Mutating a nanobody against ribosomal silencing factor RsfS

A tryptophan on a helix, flanked by leucines and tyrosines, marked this site on the bacterial ribosomal silencing factor RsfS. Beside it lay loops and a stretch of sheet bearing both hydrophobic and acidic side chains.

Target sequence: MTDKLTLTPLERALQCARFALDKKALDVKVLEIGRISSIADYLVLATGRSDKQAQAIADSVKKGLKKYGKVIDMEGLREGNWIVIDYGDVIVHIFREELRSYYDLDGLWSAAGQVAIPAEYLWEGKEGGGE

Starting nanobody, numbered sequentially rather than by an antibody scheme: QVQLQESGGGLVQAGGSLRLSCAASGSIFGNNPVGWYRQAPGKEREFVAAILSDGDTNYADSVKGRFTISRDNAKNTVYLQMNSLKPEDTAVYYCAVLVLSRIPSVYWGQGTQVTVSS

Modelled complex:
């Protein structure tokens, strides 16, 4: 049992990032978009090297956030190419690596504010060398 | 339902200028970044410029200082002002909106040809 059952939008976004990183997600970013878009307060972007890793990332986020509330919607899980997890105030987008670079999402959203991800959430990956 | 429509392309001599327009049906620009991309024959599409709903912009290095992206909310239109054009800028130019909502959507215009002669 937890002492806190309700997260602020920022706390929810950071927990989403944490659970994505627990499955070694690449290029995880938390974007603060609430003043420039009405679709959410935060976007969480994450990348998987494969459809299977993208699905594992999505499952980790969903499982880790379960005690704080229900997901509103989830799209794309079956294919694993572009998975969306909608928490209302936070939307998580998990891409296959090639799809993320195809749209150049970092260029498209580069002017948005980024939230620093706590260093303890980061993993020491061998993704550059582990394949 | 959402349609993006580019206009303003054409043939221009090197050093000249063109202004591209991207008009949208509906209010899709107000909540989403709008990007310009280009694709030269035989090459992959590349990012050119983006504008966020608050007016903040970003540019590819190859066009910084020469191109300016802007928006007119009253006309629901985004512009790309292209100055000091070079033959290397020859391409089909596309505007796009990537809606990163719960049901993600990618909207592309039909493209407009820009040809820069030397």
């Amino acid at each position: 049992m937890t002492d806190k059952l309700t997260l602020t939008p920022l706390e929810r976004a950071l927990q989403c990032a944490r659970f994505a990183l627990d499955k070694k997600a690449l290029d995880v970013k938390v974007l603060e978009i609430g003043r420039i878009s009405s679709i959410a307060d935060y976007l969480v972007l994450a990348t998987g090297r494969s459809d299977k890793q993208a699905q594992a990332i999505a499952d980790s986020v969903k499982k880790g956030l379960k005690k704080y509330g229900k997901v509103i919607d989830m799209e794309g899980l079956r294919e694993g190419n572009w998975i969306v997890i909608d928490y209302g105030d936070v939307i998580v987008h998990i891409f296959r690596e090639e799809l993320r670079s195809y749209y150049d999402l970092d260029g498209l959203w580069s002017a948005a504010g980024q939230v620093a991800i706590p260093a303890e959430y980061l993993w020491e990956g061998k993704e550059g060398g582990g394949e | 339902q959402v349609q993006l429509q580019e206009s303003g392309g054409g043939l221009v001599q090197a050093g000249g200028s063109l202004r591209l327009s991207c008009a949208a049906s509906g209010s899709i620009f107000g909540n989403n970044p709008v990007g310009w991309y280009r694709q030269a024959p035989g090459k992959e599409r590349e990012f050119v410029a983006a504008i966020l709903s608050d007016g903040d912009t970003n540019y590819a290095d190859s066009v910084k200082g020469r191109f300016t992206i802007s928006r007119d909310n009253a006309k629901n239109t985004v512009y790309l002002q292209m100055n000091s054009l070079k033959p290397e800028d020859t391409a089909v130019y596309y505007c796009a909106v990537l809606v990163l909502s719960r049901i993600p959507s990618v909207y592309w215009g039909q493209g407009t040809q820009v040809t820069v002669s030397s």

All complexes were modeled and all binding outcomes predicted from them, not measured.

Trial 1 was G35M+L100T. In CDR1, Gly35 only grazed target Leu108. In CDR3, Leu100 lay against target Leu43, Trp82, His93 and Trp109, its backbone hydrogen-bonded to His93. Predicted binding deteriorated sharply versus the starting design. The variant could not be placed reliably, so no contacts explained the loss, and neither mutation could be singled out.

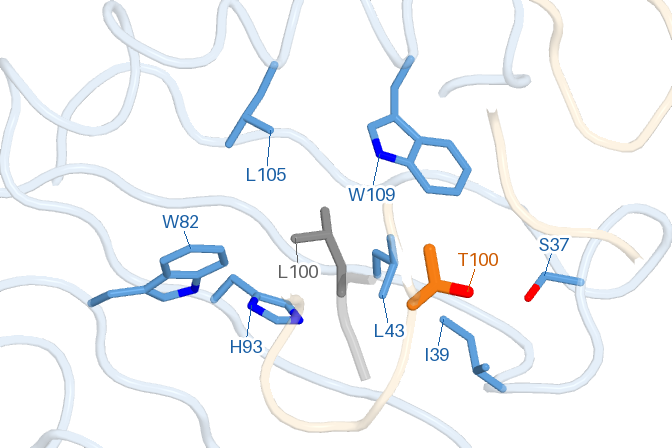
L100T on the earlier pose, with the old side chain gray, the new one orange, and target residues including Trp82, His93 and Trp109 blue. Only one of the repeated predictions is pictured each time, with dashes for its possible hydrogen bonds; a bond that most other predictions lack is treated as absent in the text.

Trial 2 made L52Y in CDR2, where the leucine touched target Ala111 and Ala112. So edited, the nanobody was predicted to bind less strongly. No dependable pose emerged, leaving crowding by the larger ring as only a guess.

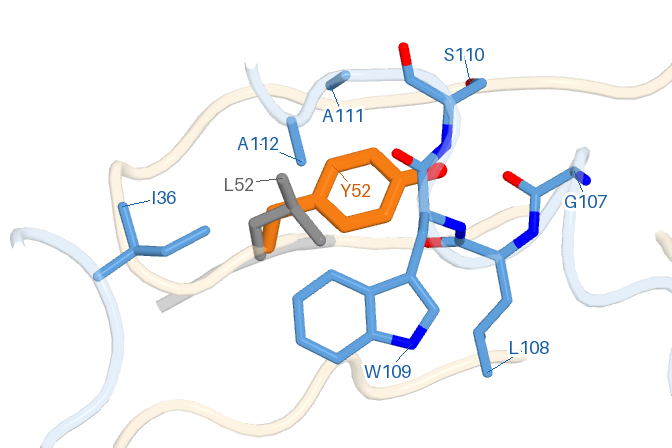
L52Y on the earlier pose, near target Ile36, Ala111 and Ala112.

Trial 3 was N31D+I103K. Asn31 in CDR1 hydrogen-bonded to target Ser37 and Ser38, while Ile103 in CDR3 had no consistent partner. The variant was expected to bind more tightly and became the running best. Asp31 kept the bonds to Ser38, and Lys103 formed salt bridges with target Asp73 and Glu75. Charge pairing with that acidic strand was a plausible cause, though neither mutation was tested alone.

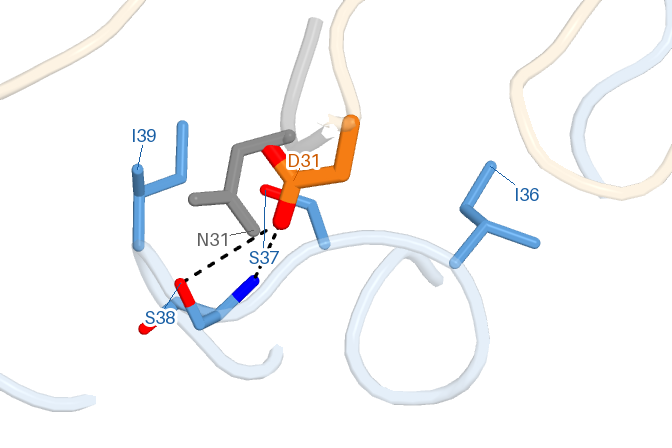
N31D beside target Ser37 and Ser38.

Trial 4 combined L52Y+S101V. Leu52 rested against target Ile36, Ala111 and Ala112, and Ser101 in CDR3 against target Ile39. The model said the pair greatly weakened the interface. Without a trustworthy pose, the cause remained unclear.

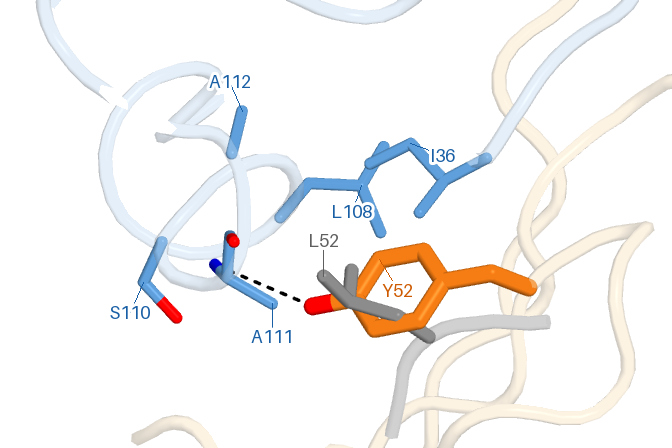
L52Y near target Ile36, Ala111 and Ala112.

Trial 5 took S101V alone, replacing the serine next to target Ile39. According to the prediction, it bound worse than the running best. Val101 reached target Ile39 and Ile91, but binder Arg102 lost its salt bridge to target Asp86, and binder Leu98 left target Tyr103. In this version of CDR3, the branched side chain apparently displaced its neighbors.

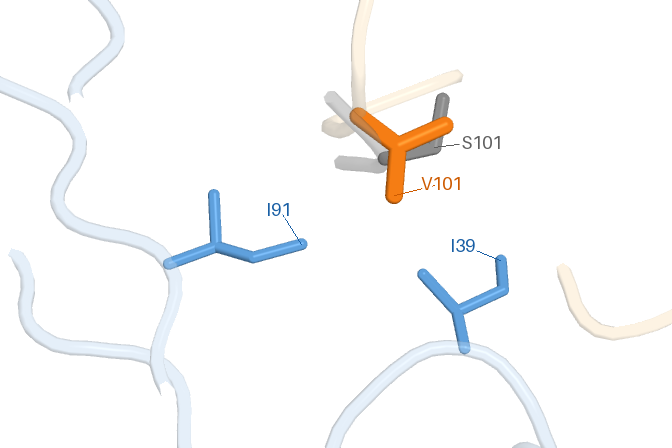
S101V with target Ile39 and Ile91.

Trial 6 was L100D, at the leucine lodged among target Leu43, Trp82, His93, Leu105 and Trp109. The computed consequence for complex formation was a large gain, and the mutation was carried forward. Asp100 gave up most of those contacts, stayed against Trp109 and hydrogen-bonded to target Ser37. Framework Tyr37 exchanged a bond to the backbone of target Tyr103 for one to target Asp104. The carboxylate probably favored the polar serine over the hydrophobic cluster, letting the nanobody settle differently.

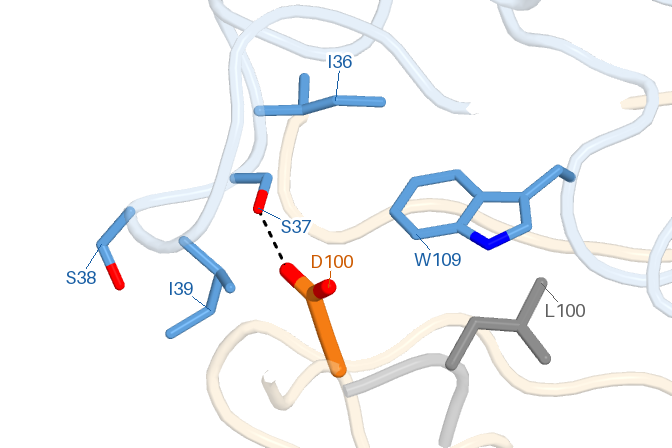
L100D near target Ser37 and Trp109, with the old binder laid onto the new pose.

Trial 7 was D100L+P104M. Asp100 contacted target Ser37 and Trp109, and Pro104 in CDR3 lay on target Trp82 and His93. Modeled binding fell far below the running best. Leu100 returned to its hydrophobic cluster, binder Tyr37 lost target Asp104, and Met104 touched only Trp82. Undoing the new arrangement was a likely cost, although this trial could not separate the mutations.

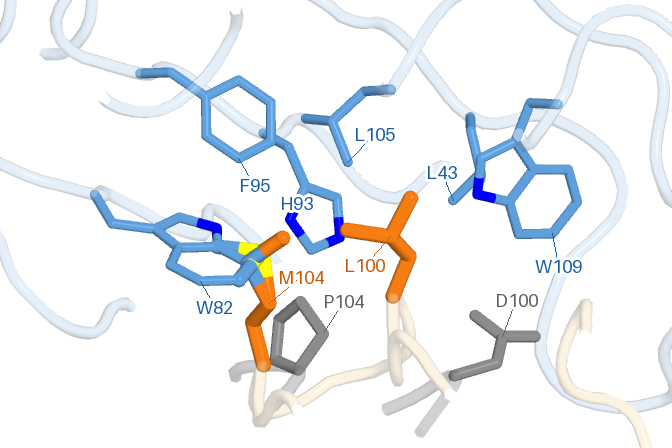
D100L+P104M near target Leu43, Trp82, His93 and Trp109, with the old binder laid onto the new pose.

Trial 8 applied L52Y where the leucine now touched target Ile36, Trp109, Ala111 and Ala112. The edited nanobody was predicted to bind much less strongly. Tyr52 hydrogen-bonded to the backbone of target Leu108 but lost Ala112. Binder Ala50 came off Leu108, and binder Tyr37 lost its bond to target Asp104. The ring seemed to fit only by disturbing the surrounding interface.

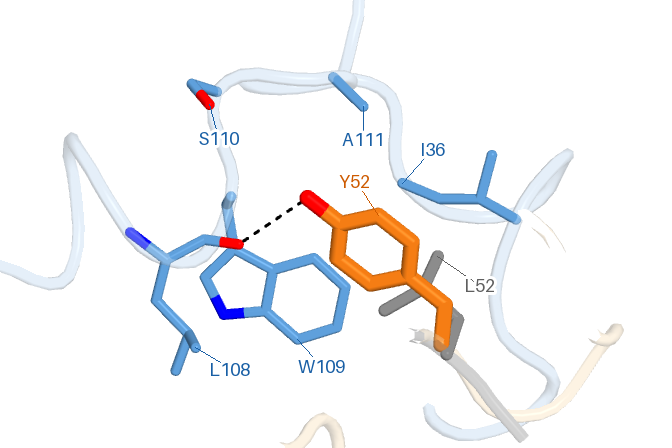
L52Y near target Ile36, Leu108 and Trp109, with the old binder laid onto the new pose.

Trial 9 was L98Q+S101V, both in CDR3. Leu98 sat against target Leu105, Leu108 and Trp109, while Ser101 now scarcely reached target Ile39 and Ile91. The variant was expected to bind more tightly than the running best and replaced it. Gln98 stayed on Leu105 and hydrogen-bonded to Trp109. Val101 nestled against Ile39 and Trp109, its backbone bonded to target His93. Since S101V alone had hurt earlier, its effect probably depended on Asp100, Gln98 or both, or else the glutamine outweighed it.

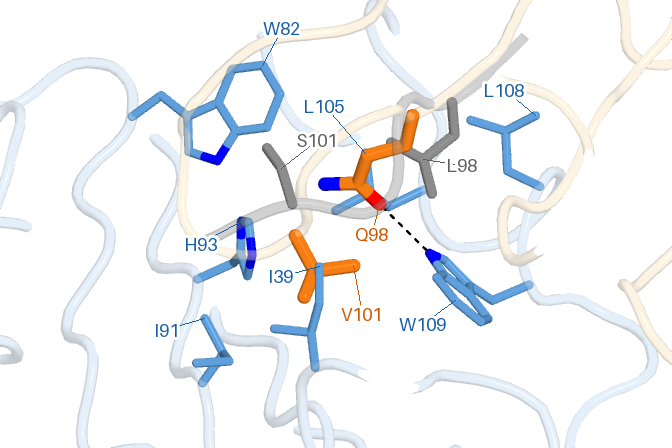
L98Q+S101V among target Ile39, His93, Leu105 and Trp109.

Trial 10 was S53Y+S105R. Ser53 in CDR2 bonded to the backbone of target Ile36, and Ser105 in CDR3 brushed target Trp82. The model left the interface about as strong as before, and the pair was not kept. Tyr53 lost the hydrogen bond, and both new side chains only skimmed the target, suggesting peripheral positions with room to spare.

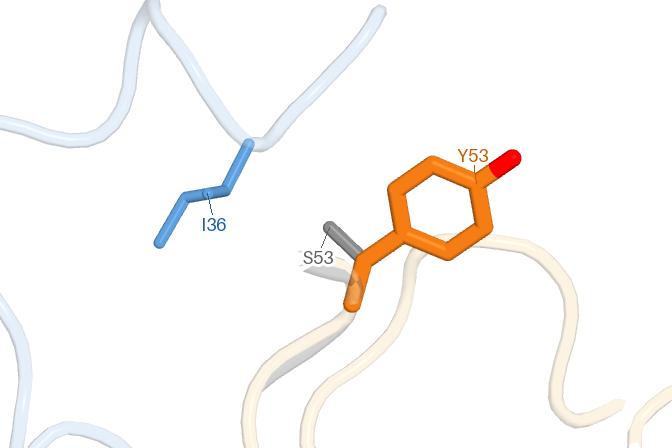
S53Y beside target Ile36.

Trial 11 was P33T+L52R. Pro33 in CDR1 lay on target Leu108 and Trp109, and Leu52 on target Ile36, Trp109, Ala111 and Ala112. The prediction put binding far below the running best. Thr33 kept the packing and added a bond to the Leu108 backbone. Arg52 lost Trp109 and Ala112 and came close to target Arg35. Charge repulsion and poorer packing were plausible causes, though removing the rigid proline may also have mattered.

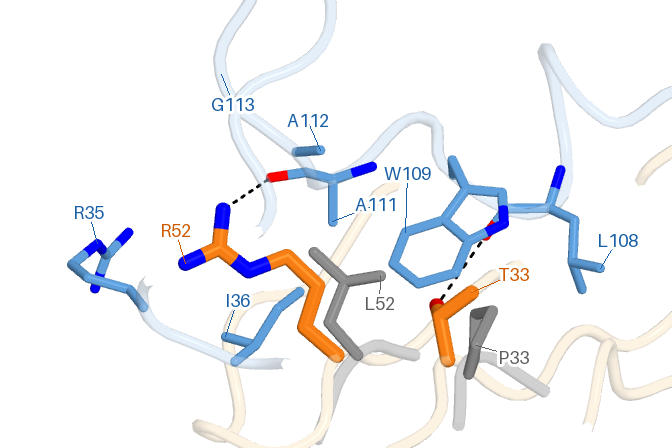
P33T+L52R near target Arg35, Ile36, Leu108 and Trp109.

Trial 12 was P33V+Q98E. Pro33 touched target Leu108 and Trp109, while Gln98 touched target Leu105 and bonded to Trp109. The computed result for complex formation was a loss. Both replacements kept the same partners, so the contacts did not explain it. A charge in hydrophobic surroundings or a looser CDR1 might have been responsible.

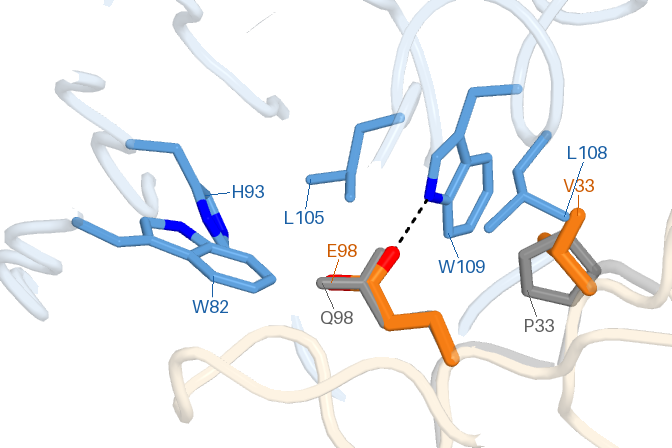
P33V+Q98E with target Leu105, Leu108 and Trp109.

Trial 13 put L52Y into the current background, with the leucine still against target Ile36, Trp109, Ala111 and Ala112. Predicted binding deteriorated versus the running best. Tyr52 bonded to the target backbone at Leu108, Ser110 and Ala111, but binder Ala50 again left Leu108, and binder Asp31 lost its bond to target Ser38. The added hydrogen bonds apparently did not repay the cost of accommodating the ring.

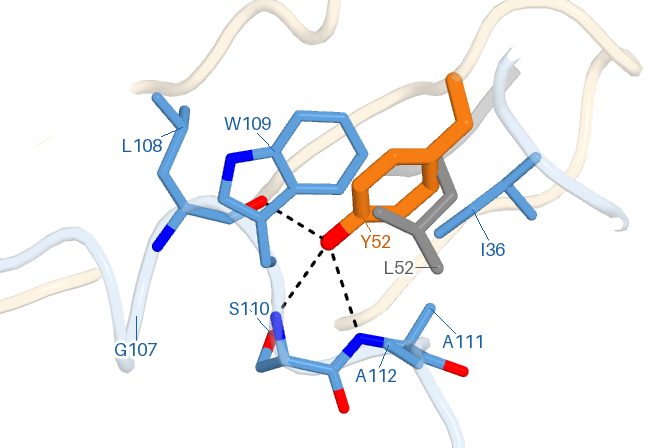
L52Y among target Ile36, Leu108, Ser110 and Ala111.

Trial 14 was D54N in CDR2, where the aspartate touched target Ile36 and formed a salt bridge with target Arg35. With this mutation the nanobody was predicted to bind about as strongly, and Asp54 stayed. Asn54 kept the packing without the salt bridge, which suggested that this charge pair contributed little.

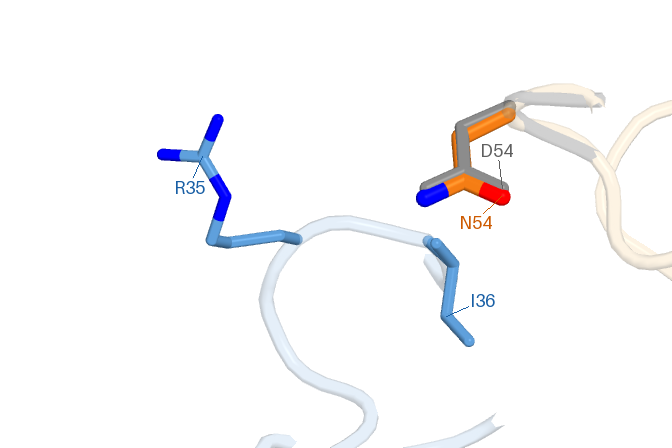
D54N beside target Arg35 and Ile36.

Trial 15 was K103G+S105E. Lys103 paired with target Glu75, and Ser105 lightly touched target Trp82. The variant was expected to bind more weakly than the running best. The salt bridge vanished, binder Pro104 came off Glu75, and neither new residue made substantial contact. A less positive CDR3 probably suited the acidic strand poorly, and glycine may have loosened the loop, but the effects were not separated.

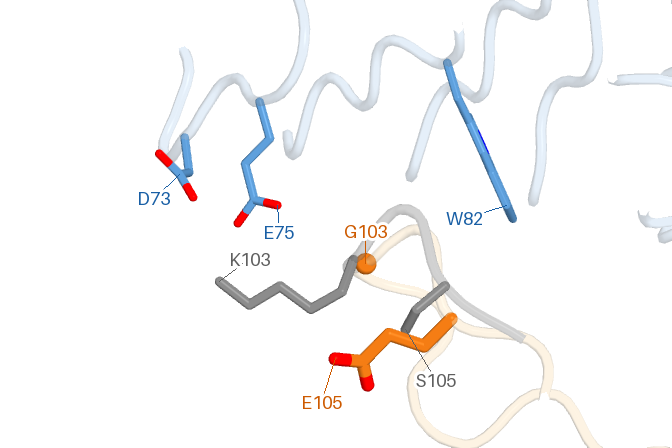
K103G+S105E near target Asp73, Glu75 and Trp82.

Trial 16 was L52Y+N58Q, both in CDR2. Leu52 lay among target Ile36, Trp109, Ala111 and Ala112, while Asn58 bonded to target Ser110 and touched Ala111. The model said the pair weakened the interface. Gln58 kept the packing but lost the hydrogen bond. Tyr52 again bonded to the target backbone while binder Asp31 and Ala50 lost contacts, so the longer amide seemed to offer no remedy for the ring.

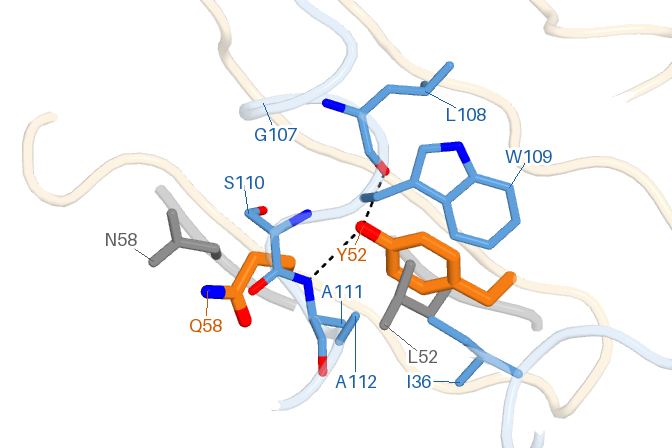
L52Y+N58Q near target Ile36, Leu108, Ser110 and Ala111.

Trial 17 made P104M alone, at the proline resting on target Glu75, Trp82 and Val84. According to the prediction, it bound much like the running best, which was retained. Met104 touched target Gly76 and Trp82, so either nonpolar side chain apparently served. This pointed to D100L as the main cost in trial 7, although the background had since changed.

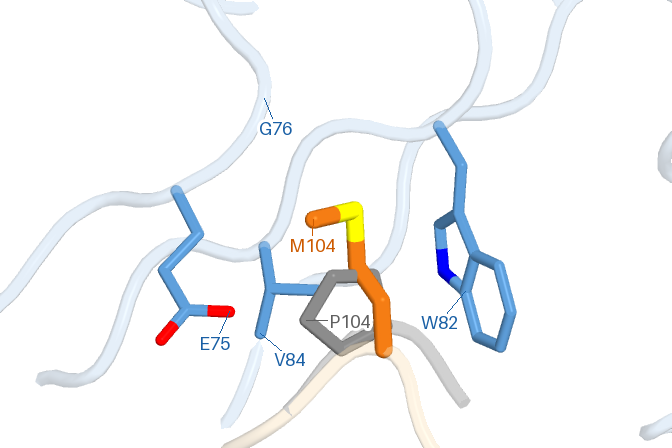
P104M with target Glu75, Gly76, Trp82 and Val84.

Trial 18 was Q98L+V101A. Gln98 touched target Leu105 and bonded to target Trp109, while Val101 lay against target Ile39 and Trp109, its backbone bonded to target His93. The computed effect on complex formation was a large loss. Leu98 touched Trp109 but could not supply the hydrogen bond, and Ala101 kept Ile39 and His93 but fell short of the tryptophan. A poorer hold on Trp109 was the likely reason, with each mutation's share unknown.

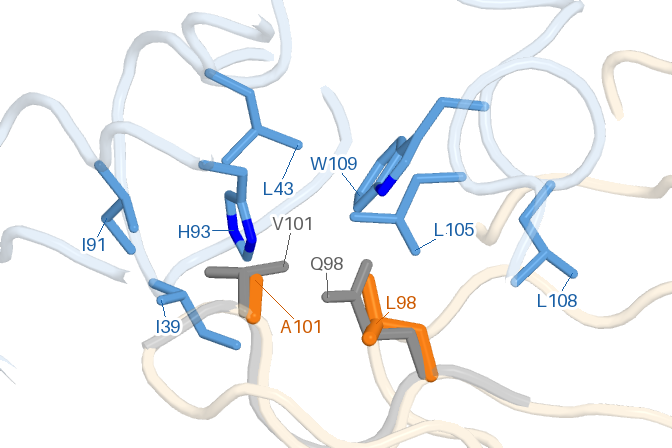
Q98L+V101A among target Ile39, His93, Leu105 and Trp109.

The best design overall came from trial 9 and carried N31D+L98Q+L100D+S101V+I103K. Its interface was modeled with confidence, and it was predicted to bind far better than the start.

Final sequence: QVQLQESGGGLVQAGGSLRLSCAASGSIFGDNPVGWYRQAPGKEREFVAAILSDGDTNYADSVKGRFTISRDNAKNTVYLQMNSLKPEDTAVYYCAVQVDVRKPSVYWGQGTQVTVSS

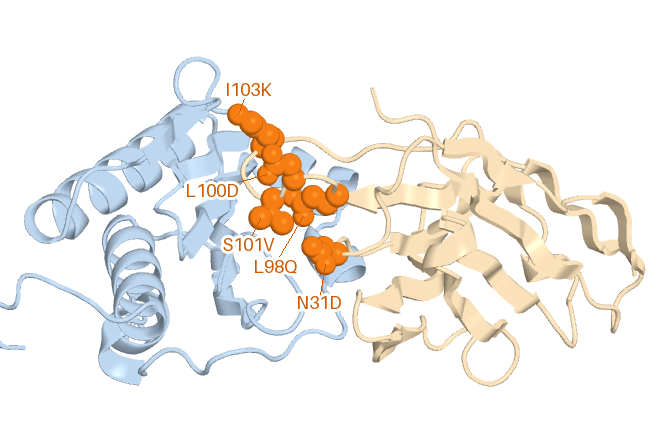
The final complex, with the target pale blue, the binder pale orange and side chains that differ from the start as orange spheres.

The predictions favored a binder that surrounded target Trp109 with compact nonpolar side chains, Pro33, Leu52 and Val101, and offered it a hydrogen bond from neutral Gln98. The clearest single gain came from aspartate in place of leucine at binder position 100. Asp100 was not among the final contacts, so it may have acted by shaping CDR3. Along the target's sheet, the favored design placed positive Lys103 by Glu75 and a nonpolar residue at binder position 104 on Trp82. Framework Tyr37, Arg45 and Phe47, never varied, held target Asp104, Tyr102 and Gly107.

Binder positions 53, 54, 104 and 105 each tolerated a substitution without predicted benefit. The predictions disfavored tyrosine at binder position 52 in every background, even when it added hydrogen bonds. On the weaker evidence of paired mutations, they also argued against placing arginine near target Arg35, stripping positive charge from CDR3, or replacing the glutamine and valine beside target Trp109.